Side-chain replacements in a nanobody against a YciI family protein

The target is a YciI family protein from Mucilaginibacter: MTPVSAYKEPHHVMLVFEEKETVNPQHTCINERVNYYENLKNRGKVLLSGNFWNQAHDFIIVYVSSDTELEQIIDNDPAVRNNLLELVKAMPF

The starting nanobody, numbered sequentially along its chain, is: QVQLVESGGGLVRTGGSLRLSCAASGSSDNRYIFKWYRQAPGLQREWIATIGRSKIIWYASSVEGRFTGSRENEETVYLYLNNLEPEDTAVYYCEVTIVDTDDTYWGQGTQVTVSS

The predicted pose of the binder on its target:
């Protein structure tokens, strides 16, 4: 018997990330993060990404079938894993 | 292998409050996503909340505003049950998923009984 989930059908979620203060910009994982989201995009899990006008935040729009999948995507983001970014908003639509 | 221990259930009057806890034990390298479920007699198990590693906690609409999740540390989460009604009577279960392996473990459950 499958549990009832808030994501009974796939959902779009806008994830907004904010830069964390860092003393070593050489720890950037730009290429790893690009590859991560490009792989997700090829699997139909990322629709759009970009930066806000002020450039203090970026966003990723993901397409997920469960809250477990959403949390796995967030936690496996290389910038999140390296404490370079943190998630500050998740807006389902 | 991961073991889960739920606690905090009990008998409470209508309008009362309880705090449930769930503690996972396993490798210190494990990264956990916790979920709370409940099951009343004769009904399907119902998802209540998901407590991942982000700041955001997800709730079922049936409990939003009355139940609050929190995470103390990597291995321990809470579920605060407020304004309890007899319809909240159920066995409450904790589930944990290991992010990297997708392995999932369940606790034995803790009984919550809400009386008039």
């Amino acid at each position: 018997m499958t549990p009832v989930s808030a994501y009974k059908e796939p959902h779009h979620v806008m994830l907004v990330f904010e830069e964390k203060e860092t003393v070593n910009p050489q720890h950037t994982c730009i290429n790893e993060r690009v590859n991560y989201y490009e792989n997700l995009k090829n699997r139909g899990k990322v629709l759009l990404s970009g930066n806000f006008w002020n450039q203090a935040h970026d966003f990723i729009i993901v397409y997920v079938s469960s809250d477990t999948e959403l949390e796995q995507i967030i936690d496996n983001d290389p910038a999140v894993r390296n404490n370079l970014l943190e998630l500050v908003k998740a807006m389902p639509f | 292998q991961v073991q889960l221990v739920e606690s905090g259930g009990g008998l409470v009057r209508t309008g009362g409050s309880l705090r449930l806890s769930c503690a996972a034990s396993g490798s210190s390298d494990n990264r956990y996503i916790f979920k709370w479920y409940r099951q009343a007699p004769g009904l399907q198990r119902e998802w209540i909340a998901t407590i991942g590693r982000s700041k955001i906690i997800w709730y079922a609409s049936s409990v939003e505003g009355r139940f609050t999740g929190s995470r103390e540390n990597e291995e321990t989460v809470y579920l605060y049950l407020n304004n309890l009604e007899p319809e909240d009577t159920a066995v409450y279960y904790c589930e944990v998923t290991i992010v990297d392996t997708d392995d999932t473990y369940w606790g034995q459950g803790t009984q919550v009984t809400v009386s008039s």

All structures and binding outcomes here are computed by a model, and none is measured.

Owing to K55V+W58F, both in CDR2, the complex is predicted to strengthen greatly. K55 forms a salt bridge with target E86, whereas V55 lies against the target strand at L87, V88 and K89. F58 gives up the tryptophan's contacts with target Y7, D67 and E71, keeps L70 and A90, and adds P10, V13 and P92. The pose shifts as well, drawing binder R31 away from the like-charged target R81. More nonpolar contact may explain the gain, but neither replacement can be credited alone. This variant becomes the parent, the best design so far.

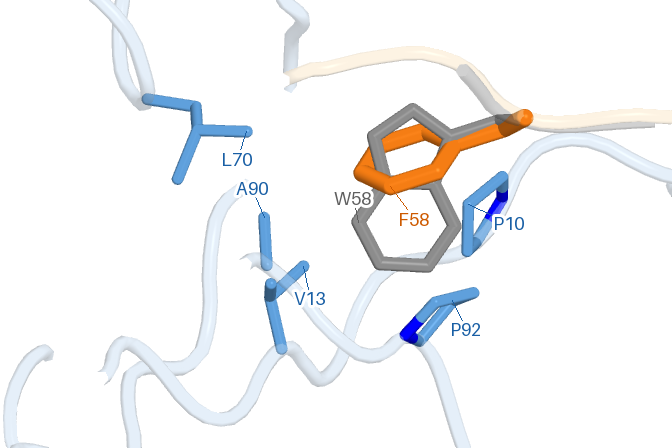
W58F near target P10, V13, L70, A90 and P92, with the old binder laid onto the new pose, the old side chain gray, the new one orange and target residues blue. These views use one predicted model apiece and draw its polar contacts as dashes; the text goes by what most predictions agree on, which may be fewer bonds.

Per the model, R53N in CDR2 probably impairs recognition of the target severely. The parent's R53 rests against target E71, makes a backbone hydrogen bond to it, and forms a salt bridge with D75. Asparagine is shorter and neutral, so it cannot supply that bridge, and the model finds no reliable placement for the variant. R53 stays.

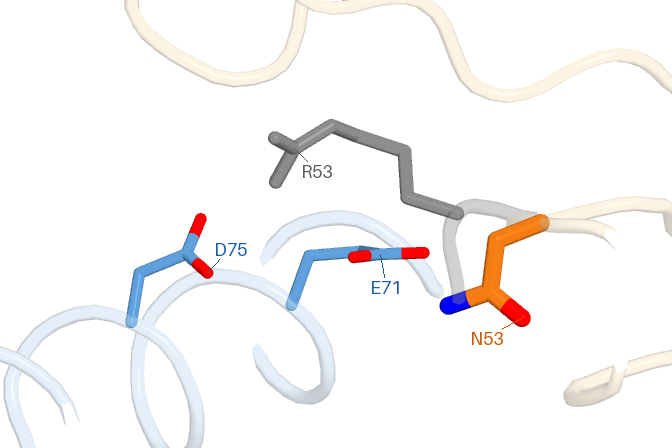
R53N near target E71 and D75, with the variant laid onto the parent's pose.

For the binder in complex with the target, R53L is predicted to reduce affinity sharply. Leucine offers a nonpolar surface but no charge to pair with target D75, and again no dependable pose emerges. Since a polar and a nonpolar neutral residue both fare badly, this acidic patch appears to call for a long, positive side chain.

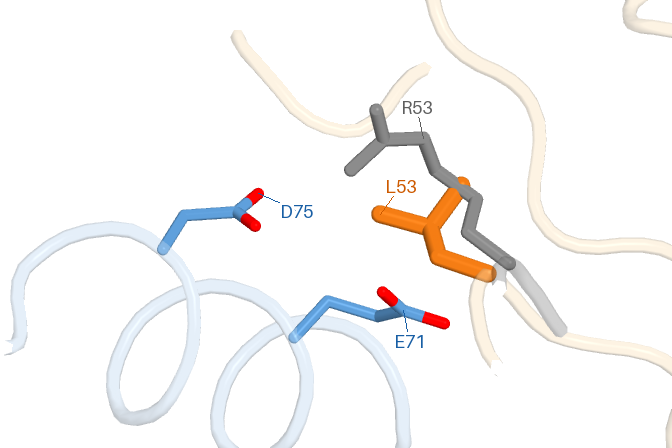
R53L near target E71 and D75, with the variant laid onto the parent's pose.

With R31L+R53D+F58M introduced, the computed affinity falls steeply. In the parent, R31 in CDR1 and R53 both pair with target D75, while F58 fills the nonpolar patch around target L70 and P92. The variant removes both positive charges, brings a negative one toward the acidic helix, and trades the ring for a flexible chain. Its pose is uncertain, and although the earlier losses make position 53 a likely cause, the three effects cannot be separated.

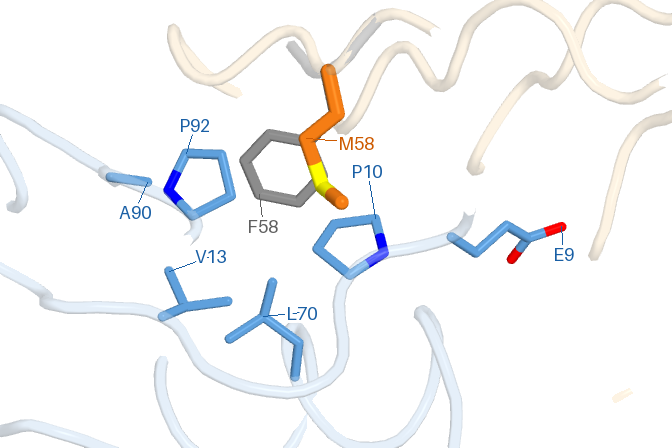
F58M near target E9, P10, V13, L70, A90 and P92, with the variant laid onto the parent's pose.

Owing to V55S, the modelled complex weakens greatly. Valine's branched side chain covers target L87, V88 and K89, and the smaller, polar serine leaves the model unable to place the binder with confidence. This single replacement suggests that nonpolar contact with the strand matters, so V55 stays.

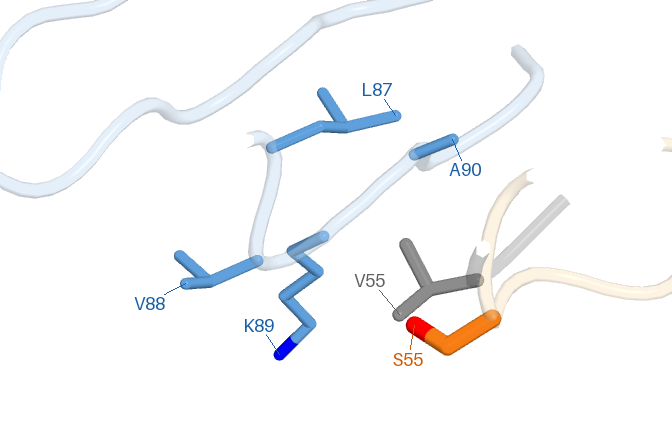
V55S near target L87, V88, K89 and A90, with the variant laid onto the parent's pose.

Per the model, I33F in CDR1 probably impairs recognition of the target. Isoleucine and phenylalanine touch the same target residues, D67, T68 and E71, so the contacts do not explain the loss. The larger, rigid ring may fit less comfortably against this helix, and the parent keeps I33.

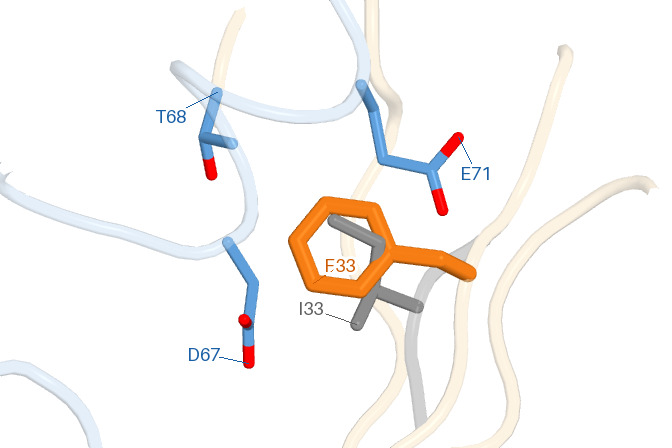
I33F near target D67, T68 and E71.

For the binder in complex with the target, S54R in CDR2 is a predicted affinity-enhancing change. Serine only grazes target L87. Arginine lays its long chain along target I74 and L87 and forms a salt bridge with D75. It seems to suit a site where nonpolar surface borders an acidic residue, because one side chain can engage both. The variant becomes the parent.

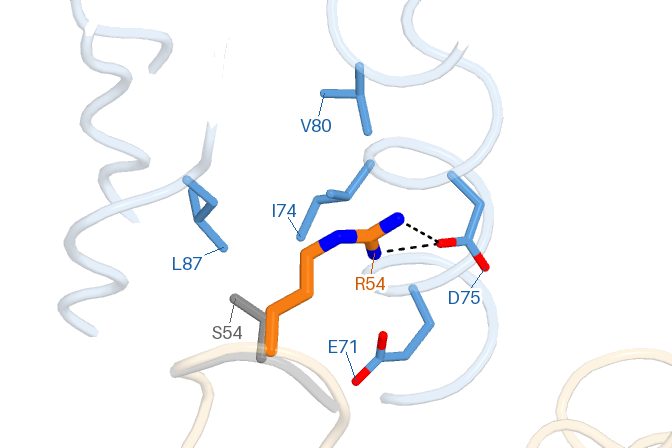
S54R near target E71, I74, D75, V80 and L87.

With I56L+F58W+V99I introduced, the predicted affinity rises. In CDR2, L56 keeps the isoleucine's contacts with target L70 and L87 and adds E71 and I74. The restored W58 touches target P10, L70 and P92 but loses A90. In CDR3, I99 repeats the valine's contact with target E71 and its backbone hydrogen bond to Q72. The wider reach of L56 is a plausible source of the gain, though no variant isolates it. All three replacements pass into the new parent.

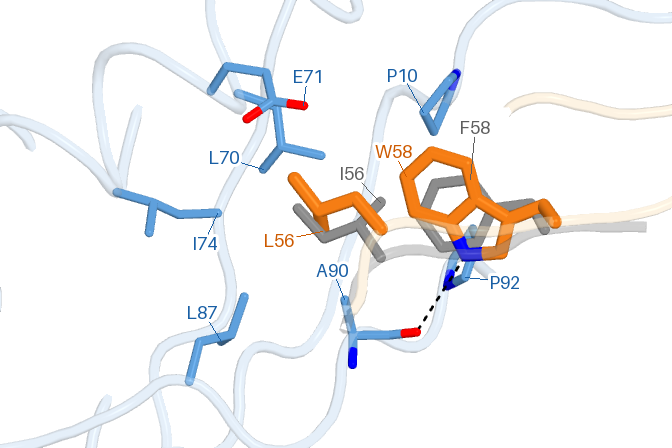
F58W and I56L near target P10, L70, E71, I74, L87, A90 and P92.

Owing to I33V, the binder has a shorter side chain in CDR1, and the complex is predicted to stay about as stable as before. Valine retains contact with target E71 but no longer reaches D67 or T68. Those two contacts apparently contribute little, and the position seems to tolerate a smaller branched residue better than a ring. With nothing gained, I33 stays.

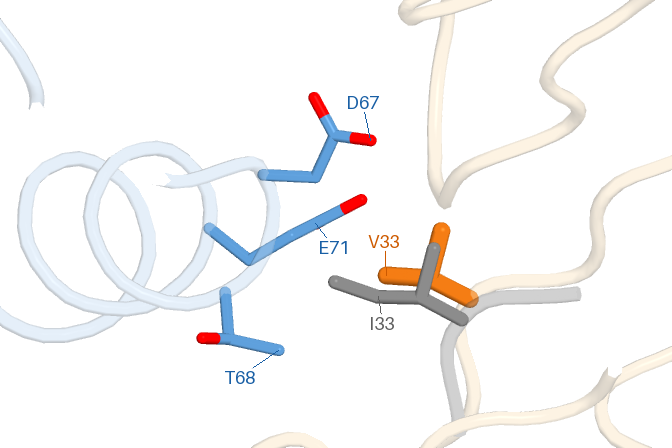
I33V near target D67, T68 and E71.

Per the model, V55R+W58F+I99V probably impairs recognition of the target severely. R55 gains a salt bridge with target E86 and still touches V88, but loses L87 and K89, while neighbouring binder R54 loses its contacts with target I74 and L87. F58 exchanges target P10 for A90, and V99 keeps its contacts with E71 and Q72. Because F58 and V99 both appear in earlier parents, V55R is the likeliest cause: a new salt bridge may not repay the lost nonpolar contact. The parent is unchanged.

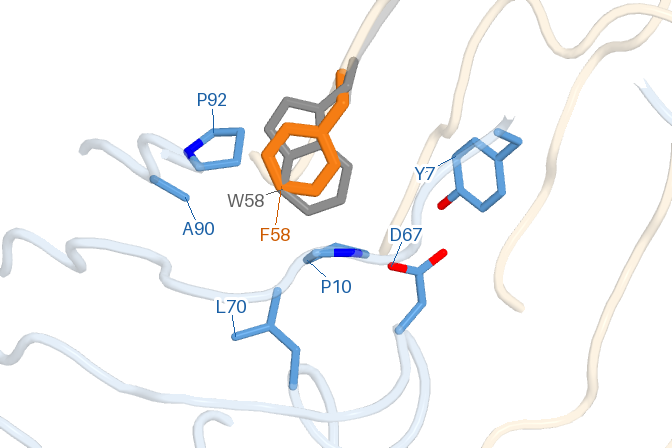
W58F near target Y7, P10, D67, L70, A90 and P92.

For the binder in complex with the target, R31S+R54K+D102T is a predicted affinity-reducing change. Neither S31 nor K54 holds a steady contact, so two salt bridges to target D75 disappear, along with position 54's contacts with I74 and L87. In CDR3, T102 still touches target T68 but lacks the aspartate's hydrogen bond. Binder L56 also loses target L70. New contacts, from binder R53 to target E71 by a salt bridge and from binder T97 to target T68, evidently do not compensate. Lysine keeps arginine's charge but not its contacts here, and the variant is set aside.

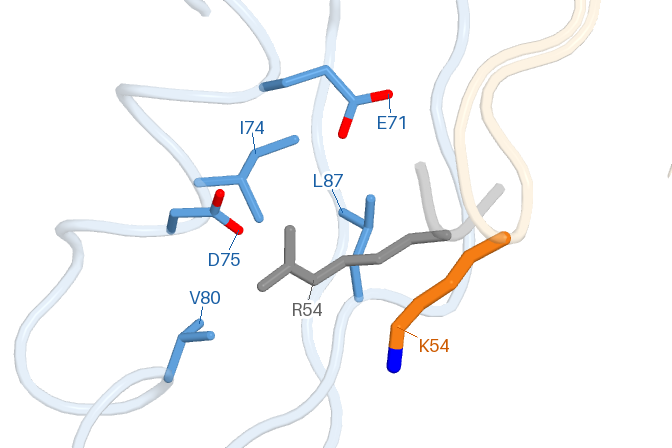
R54K near target E71, I74, D75, V80 and L87.

With T104S introduced in CDR3, the computed affinity holds about steady. Neither threonine nor serine makes a lasting contact with the target, so removing a methyl group here would be expected to matter little. The parent keeps T104.

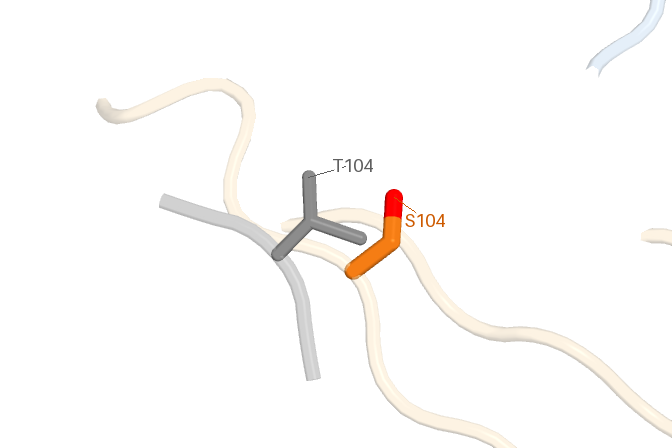
T104S, with no target residue close enough to be drawn.

Owing to R53Q+R54N+I99L, the complex is predicted to weaken greatly. The two neutral amides cannot replace the arginines' salt bridges with target D75, and leucine changes the shape of the side chain that meets target E71. No trustworthy pose results. The loss agrees with the other neutral replacements at position 53, but it says little about L99 itself, and none of the three is kept.

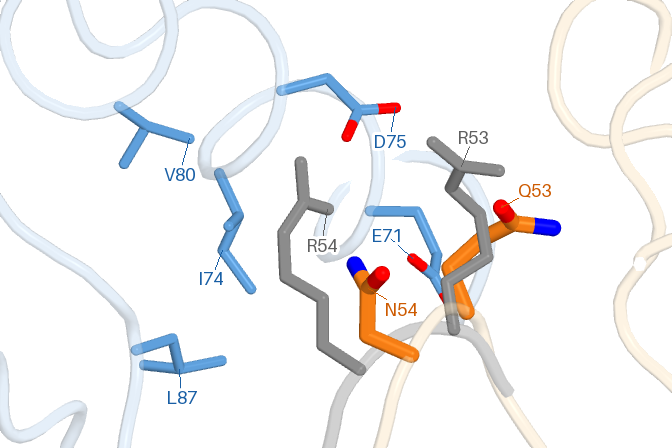
R54N and R53Q near target E71, I74, D75, V80 and L87, with the variant laid onto the parent's pose.

Per the model, R54V+V55P+W58G probably impairs recognition of the target severely. Valine removes the charge that pairs with target D75, proline constrains the backbone beside target L87 to K89, and glycine removes the ring that covers target P10, L70 and P92. Any of these could disrupt CDR2 binding, and without a credible pose their shares remain unknown. The parent stands.

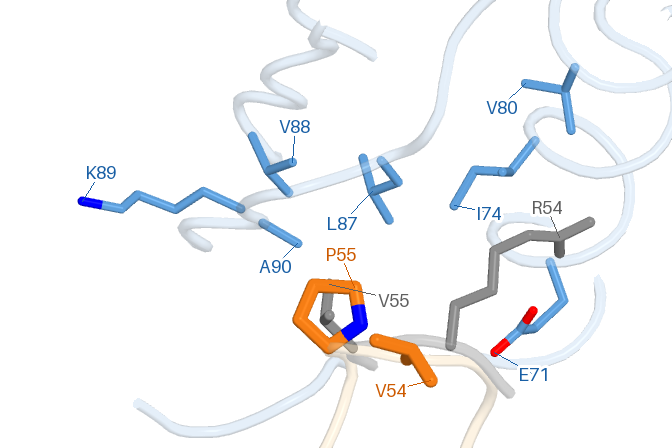
V55P and R54V near target E71, I74, V80, L87, V88, K89 and A90.

For the binder in complex with the target, R31Y+I33H+I99H is predicted to reduce affinity sharply. Y31 has no stable contact, so the arginine's salt bridge with target D75 is gone. H33 forms hydrogen bonds with target D67 and E71 but loses T68, and H99 touches target E71 without the backbone hydrogen bond to Q72. The new hydrogen bonds apparently cannot offset these losses, and the variant is not carried forward.

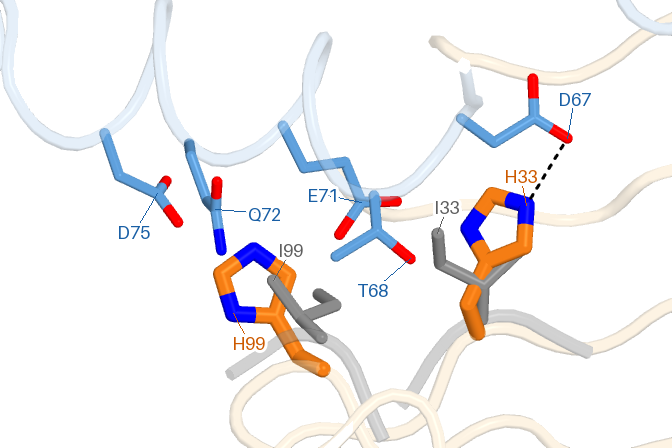
I33H and I99H near target D67, T68, E71, Q72 and D75.

With R53K+R54N introduced, the modelled affinity falls. K53 reproduces the arginine's contacts with target E71 and its salt bridge with D75. N54 makes a hydrogen bond to the backbone of target L87 but gives up the nonpolar contacts with I74 and L87 and the bridge to D75, while binder L56 loses target L70. The contacts point to position 54 as the main cost. The complex keeps a defined pose, unlike those without a positive charge at position 53, but the parent is retained.

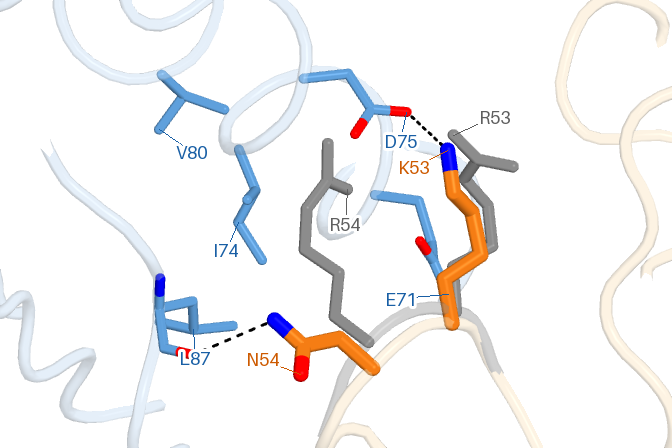
R53K and R54N near target E71, I74, D75, V80 and L87.

The best design overall is the parent produced by I56L+F58W+V99I. It differs from the start by S54R+K55V+I56L+V99I, with position 58 back to tryptophan, and it is predicted to bind far better, through a confidently modelled interface.

Its sequence is: QVQLVESGGGLVRTGGSLRLSCAASGSSDNRYIFKWYRQAPGLQREWIATIGRRVLIWYASSVEGRFTGSRENEETVYLYLNNLEPEDTAVYYCEVTIIDTDDTYWGQGTQVTVSS

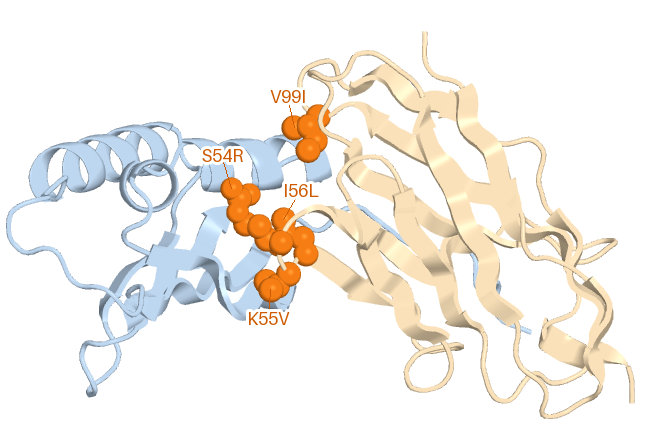
The whole final complex, with the target pale blue, the binder pale orange and the side chains that differ from the start shown as orange spheres.

For this target, the predictions favor a binder that pairs positive charge with the acidic helix and covers the nonpolar surface beside it, chiefly through CDR2. Binder positions 31, 53 and 54 converge on target D75, and arginine is favored at each. The evidence is strongest at 53, where lysine preserves the contacts but every neutral or acidic replacement accompanies a large loss. At 54, arginine also reaches target I74 and L87, while R31 is only ever replaced in combination. The nonpolar surface is best served by valine at 55 against target L87 to K89, leucine at 56 between target L70, I74 and L87, and tryptophan or phenylalanine at 58 near target L70 and P92.

Around this core, the predictions favor isoleucine or valine at binder positions 33 and 99, both facing target E71. The best design also keeps binder K35 paired with target D67, W47 against target Y7, and D102 hydrogen-bonded to target T68, though none is tested alone. They argue against removing positive charge near target D75, placing a small polar or long charged residue at 55, or putting a ring at 33. An added salt bridge or hydrogen bond is no assurance of better predicted binding when it displaces contacts that already fit.